User: The target is a VapC family toxin from a type II toxin-antitoxin system in a Chloroflexota bacterium.

Target sequence: MDEQIARAVSISFDTSALIYYLEKIQPYRAWLEPVIESMVAGRRWAFLSVIAEAELLVLPMRQGNREALDRLESLLTHSSITIVSLDRELAANAASFRARLNVSLMDAIIVATAVASGCDALIGNDRTCARRVTDIPYVYLDEVVGERPA

Starting 75-residue minibinder: SEREEYERKLRELRVMIRTLEQTQEQLEEKMERARRKGGPNAEEDIEFYSDRYDFIEKLVERAKRKIAEIERAMQ

In silico complex, binder last:
Amino acid sequence: MDEQIARAVSISFDTSALIYYLEKIQPYRAWLEPVIESMVAGRRWAFLSVIAEAELLVLPMRQGNREALDRLESLLTHSSITIVSLDRELAANAASFRARLNVSLMDAIIVATAVASGCDALIGNDRTCARRVTDIPYVYLDEVVGERPA
Amino acid sequence: SEREEYERKLRELRVMIRTLEQTQEQLEEKMERARRKGGPNAEEDIEFYSDRYDFIEKLVERAKRKIAEIERAMQ
């Protein structure tokens, strides 16, 4: 397990990381499994942007997939997970991240939320964020699952 | 500029404190709900939420100390 995540007590995820876990996308699911298990066991705590929750809900809602919606509800209401609202002041911080780093607004909201929540790390799979975000340790999934850049 | 970087950090720290305090409010509500509902896991849940509350309190205090440090550096 990556050394940054081994010591992290509070973490956040981008939407891709959560999708990889929920849809069992390998090799990401195998790497994420012990992280999620530690959260369920109460050894780690996750802070998620309400925007990531919204993104996760779109497809199951479009499909009317009650089973998928129930599974999401169970995960997102877990006692080790806090859903963080997006108010005007947090949105202004996201705008600052986007202006400084030229990342997408969605990525900026996720980064700003993790920083504002005091997270030890943000787990994600966006290469631009991995290169440009320095305000919080960014655990880049493509790098940690054994893939190496050329 | 150095002053602009300090001001940006101060804004970020103030948002962090407010966000963390909002999380503490949610934890208090969860503890109250667990007390009213009861059940076989109520005491364990309350202790879990209380431990999280205390952890966040330490983060808030650290952020407040960092604000004071930056404000002194700007004098």

Where does the binder sit?

Expert: Its first helix runs along the target's helical residues E89, L90, N93, R100, A116 and S117, reaching W45 on a strand. Its second helix also meets W45, along with loop residues V9 and S79. All structures and outcomes here are computed by a predictive model, not measured.

User: What does I56F do in the binder's second helix?

Expert: The variant is far less likely to bind, by the model. I56 rests against the target's W45, and with phenylalanine no reliable pose emerges. The ring may be too bulky there.

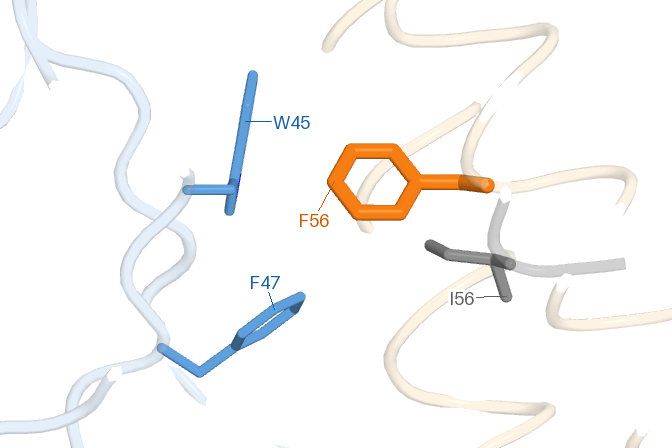
I56F beside the target's W45 and F47, with the old side chain gray, the new one orange and target residues blue. In every panel, a dashed line is a polar contact in that particular model; the discussion ignores those that don't recur across predictions.

User: And L20A/K30F/F48L, across both helices?

Expert: The set is predicted to destabilize the complex severely. Originally L20 meets the target's S117, K30 grazes I81 and F48 lies against S79. The variant cannot be placed confidently, and no single edit can be blamed.

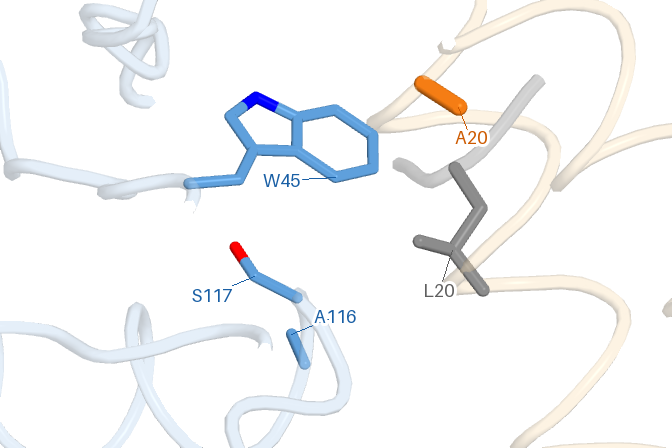
L20A near the target's W45, A116 and S117.

User: What about T19F in the first helix?

Expert: Binding becomes much less likely, by the model. T19 sits against the target's A116, perhaps with too little room for a ring. The variant's placement is uncertain, so the starting design remains the current lead.

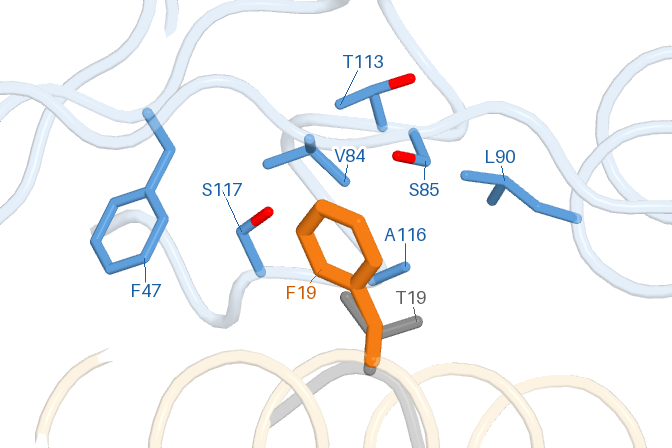
T19F, overlaid on the earlier design's pose, near the target's F47, V84, L90, A116 and S117.

User: How does F55Y fare in the second helix?

Expert: It is predicted to stabilize the complex greatly, and becomes the current lead. Phenylalanine touches the target's V9. Tyrosine keeps that contact, adds W45 and hydrogen-bonds to S10. A ring tipped with a hydroxyl seems to suit this greasy patch with a polar edge.

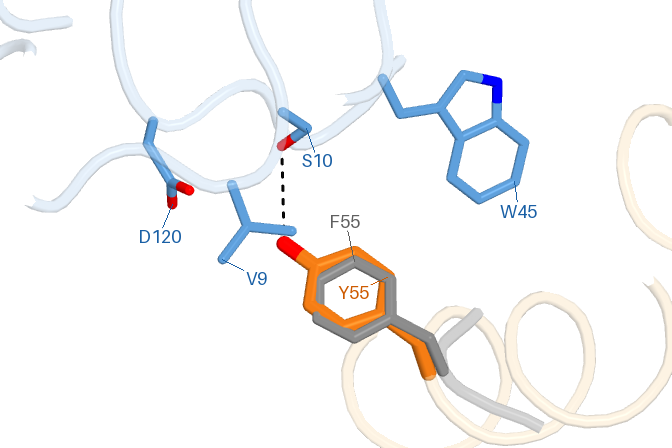
F55Y among the target's V9, S10, W45 and D120.

User: And R8K in the first helix?

Expert: This is less likely to bind than the current lead, by the model. R8 lies against the target's R100 and forms a salt bridge with D135. Lysine loses both interactions but stays near R100's like charge. Arginine's broad, flat tip probably matters beyond its charge.

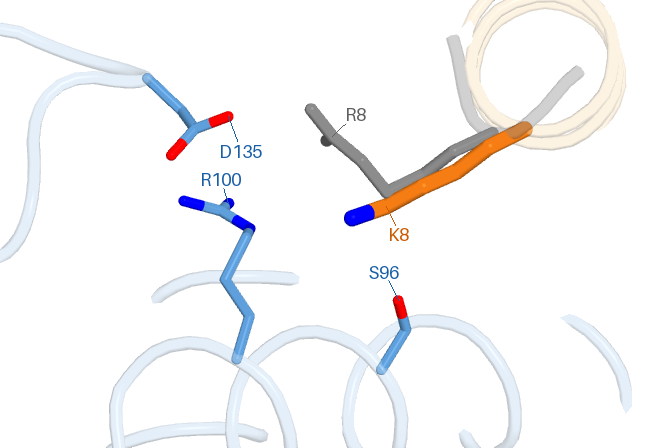
R8K near the target's S96, R100 and D135.

User: What happens with R18K/F48N/D51A?

Expert: Together they are predicted to stabilize the complex, and all three enter the current lead. R18 pairs with the target's E89, whereas K18 pairs with both D87 and E89. F48 only brushes S79 and S80, while N48 hydrogen-bonds to both and to W45. D51 has no lasting contact, but A51 settles against W45.

The binder's L20 and T23 also gain contact with the target's F47, though a few contacts elsewhere disappear. Each edit looks chemically suitable, but their contributions cannot be separated.

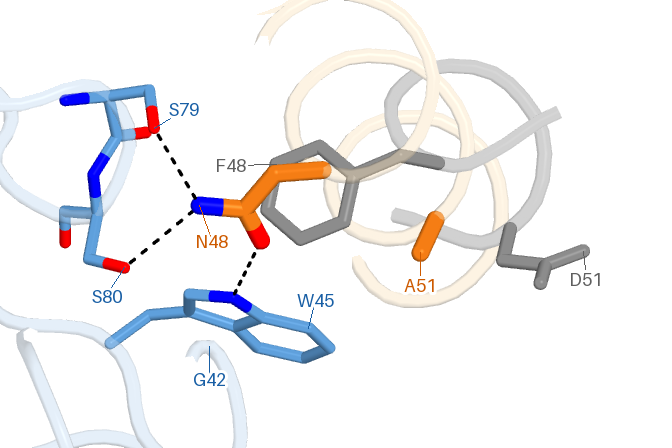
F48N and D51A near the target's G42, W45, S79 and S80.

User: Next, R8D/R11W/E12H in the first helix?

Expert: By the model, this variant is less likely to bind. W11 covers the target's A92, N93 and S96, where R11 hardly makes contact. H12 meets N93, replacing a glutamate near the like-charged D135. However, D8 loses arginine's contacts with R100 and D135, which may outweigh those additions.

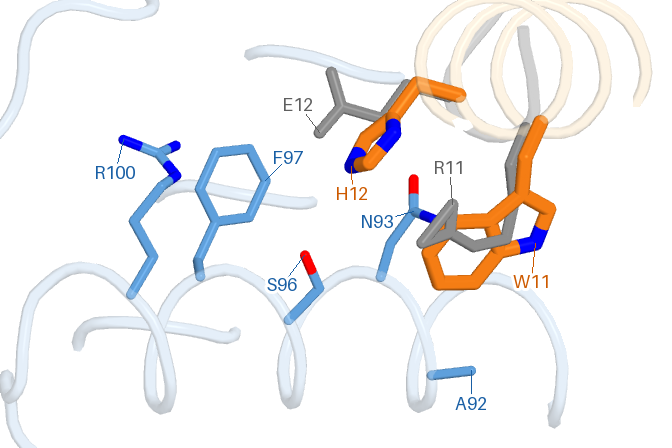
E12H and R11W near the target's A92, N93, S96, F97 and R100.

User: And L59F in the second helix?

Expert: It is predicted to destabilize the complex. Leucine skims the target's S117 and G118, while phenylalanine presses against G118. The binder's distant R8 loses its bridge to D135, so the ring may shift the binder, though the local contacts offer no clear explanation.

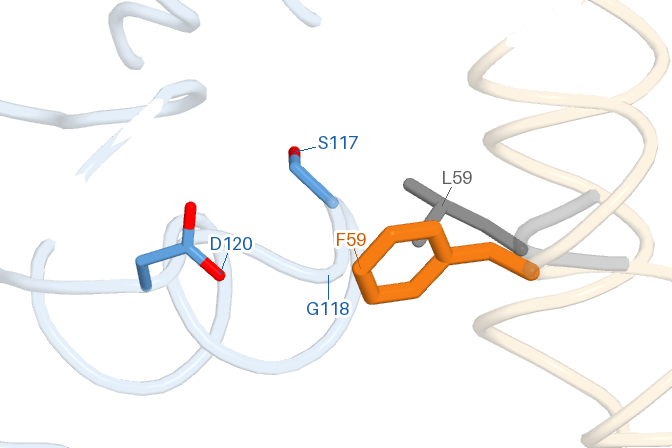
L59F beside the target's S117, G118 and D120.

User: What does R11Y/M16E/D45Y give?

Expert: A design far less likely to bind, by the model. Y11 gains contact with the target's E89, A92 and N93. E16 still touches A116, but puts a charge against that nonpolar residue. The binder's Y45 gives up aspartate's hydrogen bond to the target's S79. Elsewhere, the binder's E12 gains a salt bridge to R100 while R8 loses its own. Several of these changes could contribute.

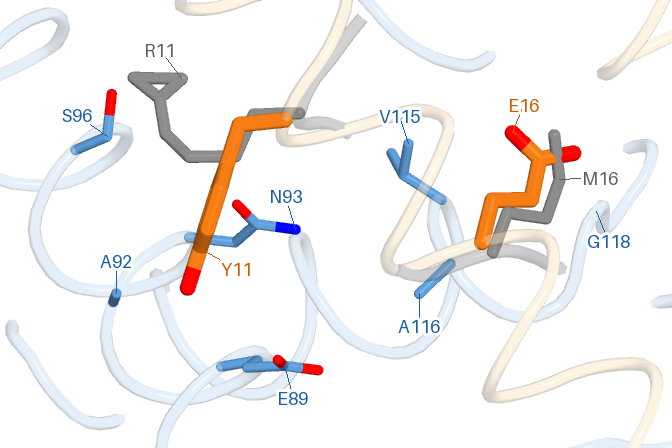
M16E and R11Y near the target's E89, A92, N93, V115 and A116.

User: How about Y55L?

Expert: The prediction is a destabilized complex. Tyrosine spans the target's V9, S10 and W45, whereas leucine reaches only W45. Being hydrophobic seems insufficient here without tyrosine's reach and polar tip.

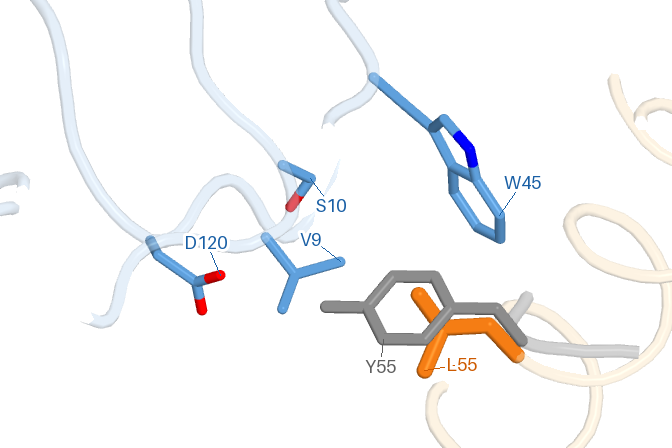
Y55L among the target's V9, S10, W45 and D120.

User: And A51F, one turn away?

Expert: Binding is less likely, by the model. Both side chains touch the target's W45, but with phenylalanine the binder's L20, T23 and D45 lose interactions with F47, T82 and S79, respectively. The extra bulk may wedge the surfaces apart.

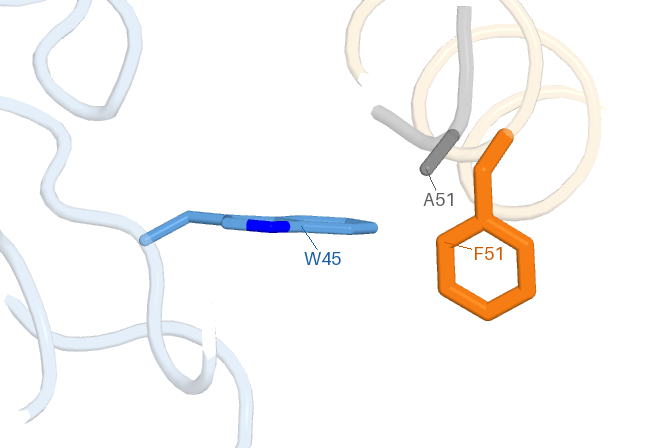
A51F against the target's W45.

User: What about R8K/R11Y/A51L?

Expert: This combination is predicted to destabilize the complex substantially. Y11 hydrogen-bonds to the backbone of the target's E89 and touches A92 and N93. K8 again loses the D135 bridge, and L51 reaches only W45, as alanine does. R8K is unfavorable alone, and bulk at 51 may add to the cost, but this round cannot apportion it.

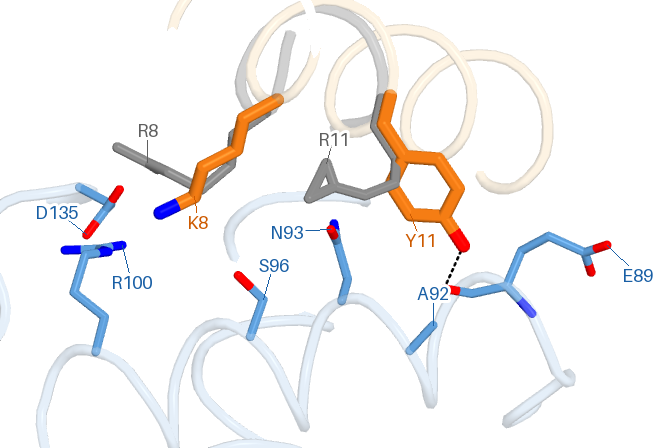
R8K and R11Y near the target's E89, A92, N93, R100 and D135.

User: And V15H in the first helix?

Expert: It is much less likely to bind, by the model. Histidine touches the target's E89 and L90 just as valine does, but the binder's R8 loses R100 and D135, and K18 loses D87. The larger, more polar ring may displace the helix.

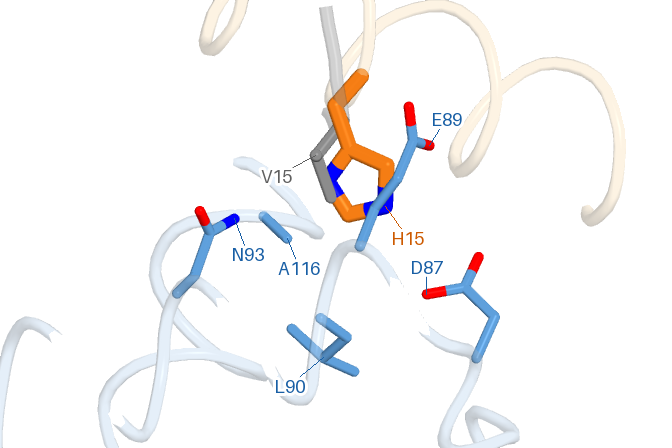
V15H near the target's D87, E89, L90, N93 and A116.

User: What does reversing a charge with E12R do?

Expert: It is predicted to destabilize the complex. E12 sits near the target's like-charged D135. R12 bridges to D135 and touches F97, but approaches the positive R100, and the binder's R8 loses its bridge. The edit appears to relocate a salt bridge while trading one repulsion for another.

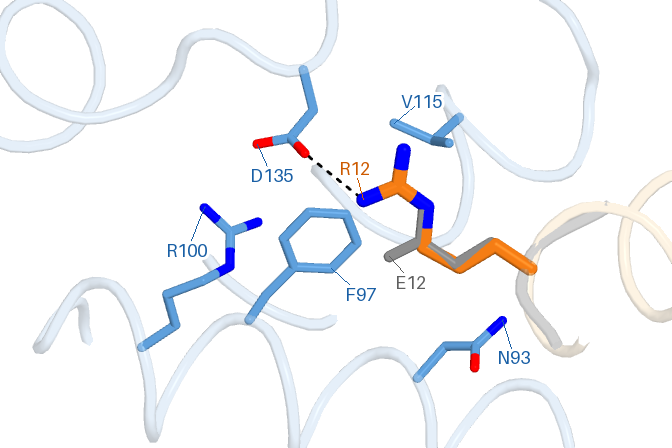
E12R near the target's N93, F97, R100, V115 and D135.

User: And R52Q in the second helix?

Expert: The variant is more likely to bind, by the model, and becomes the current lead. Glutamine keeps arginine's contact with the target's W45 and its hydrogen bond to the S79 backbone, while giving up S80 and T82. The binder's Q26 gains a hydrogen bond to the I83 backbone, Y55 regains its bond to S10, and V15 meets N93, although L20 and T23 each lose a contact. A shorter, neutral side chain may let the helices settle more comfortably.

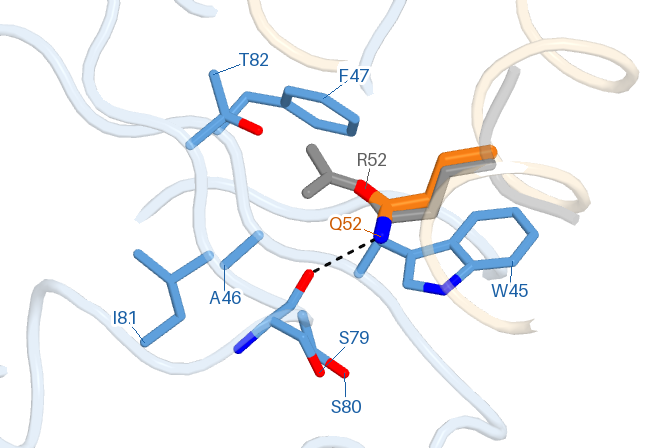
R52Q near the target's W45, F47, S79, S80 and T82.

User: How does M16A/T23I/Y49W compare?

Expert: Predicted stability is essentially unchanged, so the current lead stays. A16 retains methionine's contact with the target's A116. I23 extends threonine's contact with F47 to T82, V84 and S117. W49 lies against S79 as tyrosine does, adding a backbone hydrogen bond. Gains and losses may cancel, or each edit may matter little.

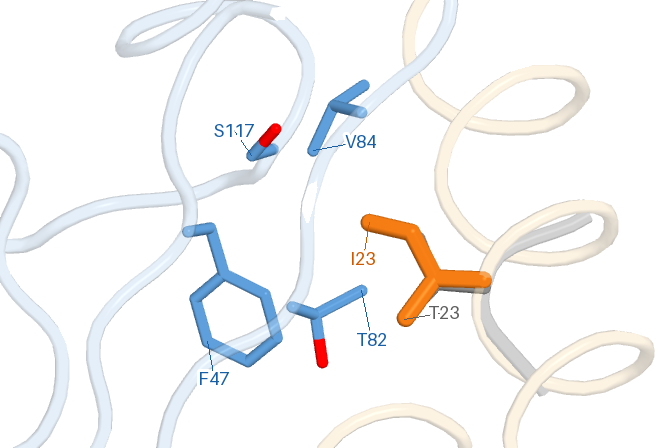
T23I among the target's F47, T82, V84 and S117.

User: Which design comes out best overall?

Expert: The one carrying R18K/F48N/D51A/R52Q/F55Y. By the model, it is far more likely to bind than the start, and its interface is confidently predicted.

Final sequence: SEREEYERKLRELRVMIKTLEQTQEQLEEKMERARRKGGPNAEEDIENYSAQYDYIEKLVERAKRKIAEIERAMQ

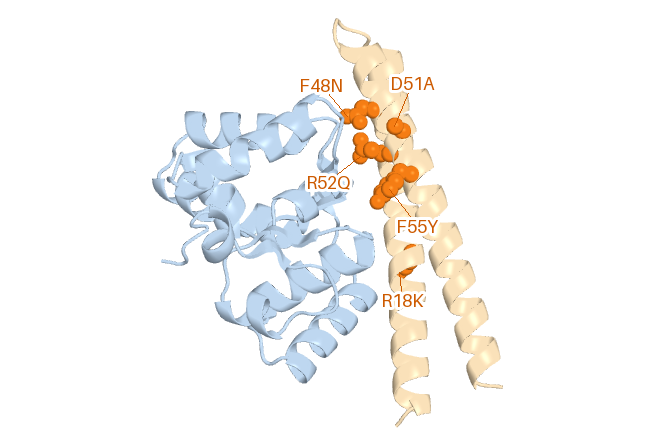
The whole final complex, with the target pale blue, the binder pale orange and side chains differing from the start as orange spheres.

User: So what does this target want from a binder?

Expert: The predictions favor a close fit around the target's W45 and F47, edged with hydrogen bonds. The clearest single preferences are tyrosine at binder position 55, spanning V9, S10 and W45, and glutamine at 52, beside W45 and the S79 backbone. Favored as a group are a small alanine at 51, asparagine at 48 facing S79 and S80, and lysine at 18 pairing with D87 and E89.

Along the first helix, they favor compact residues at 15 and 19, against the target's L90 and A116. Arginine is preferred to lysine at 8, beside R100, although its D135 bridge is absent from the final model.

They argue against phenylalanine at binder positions 19, 51, 56 and 59, histidine at 15, arginine at 12 and leucine at 55. Added bulk or a new contact can come at the expense of interactions elsewhere.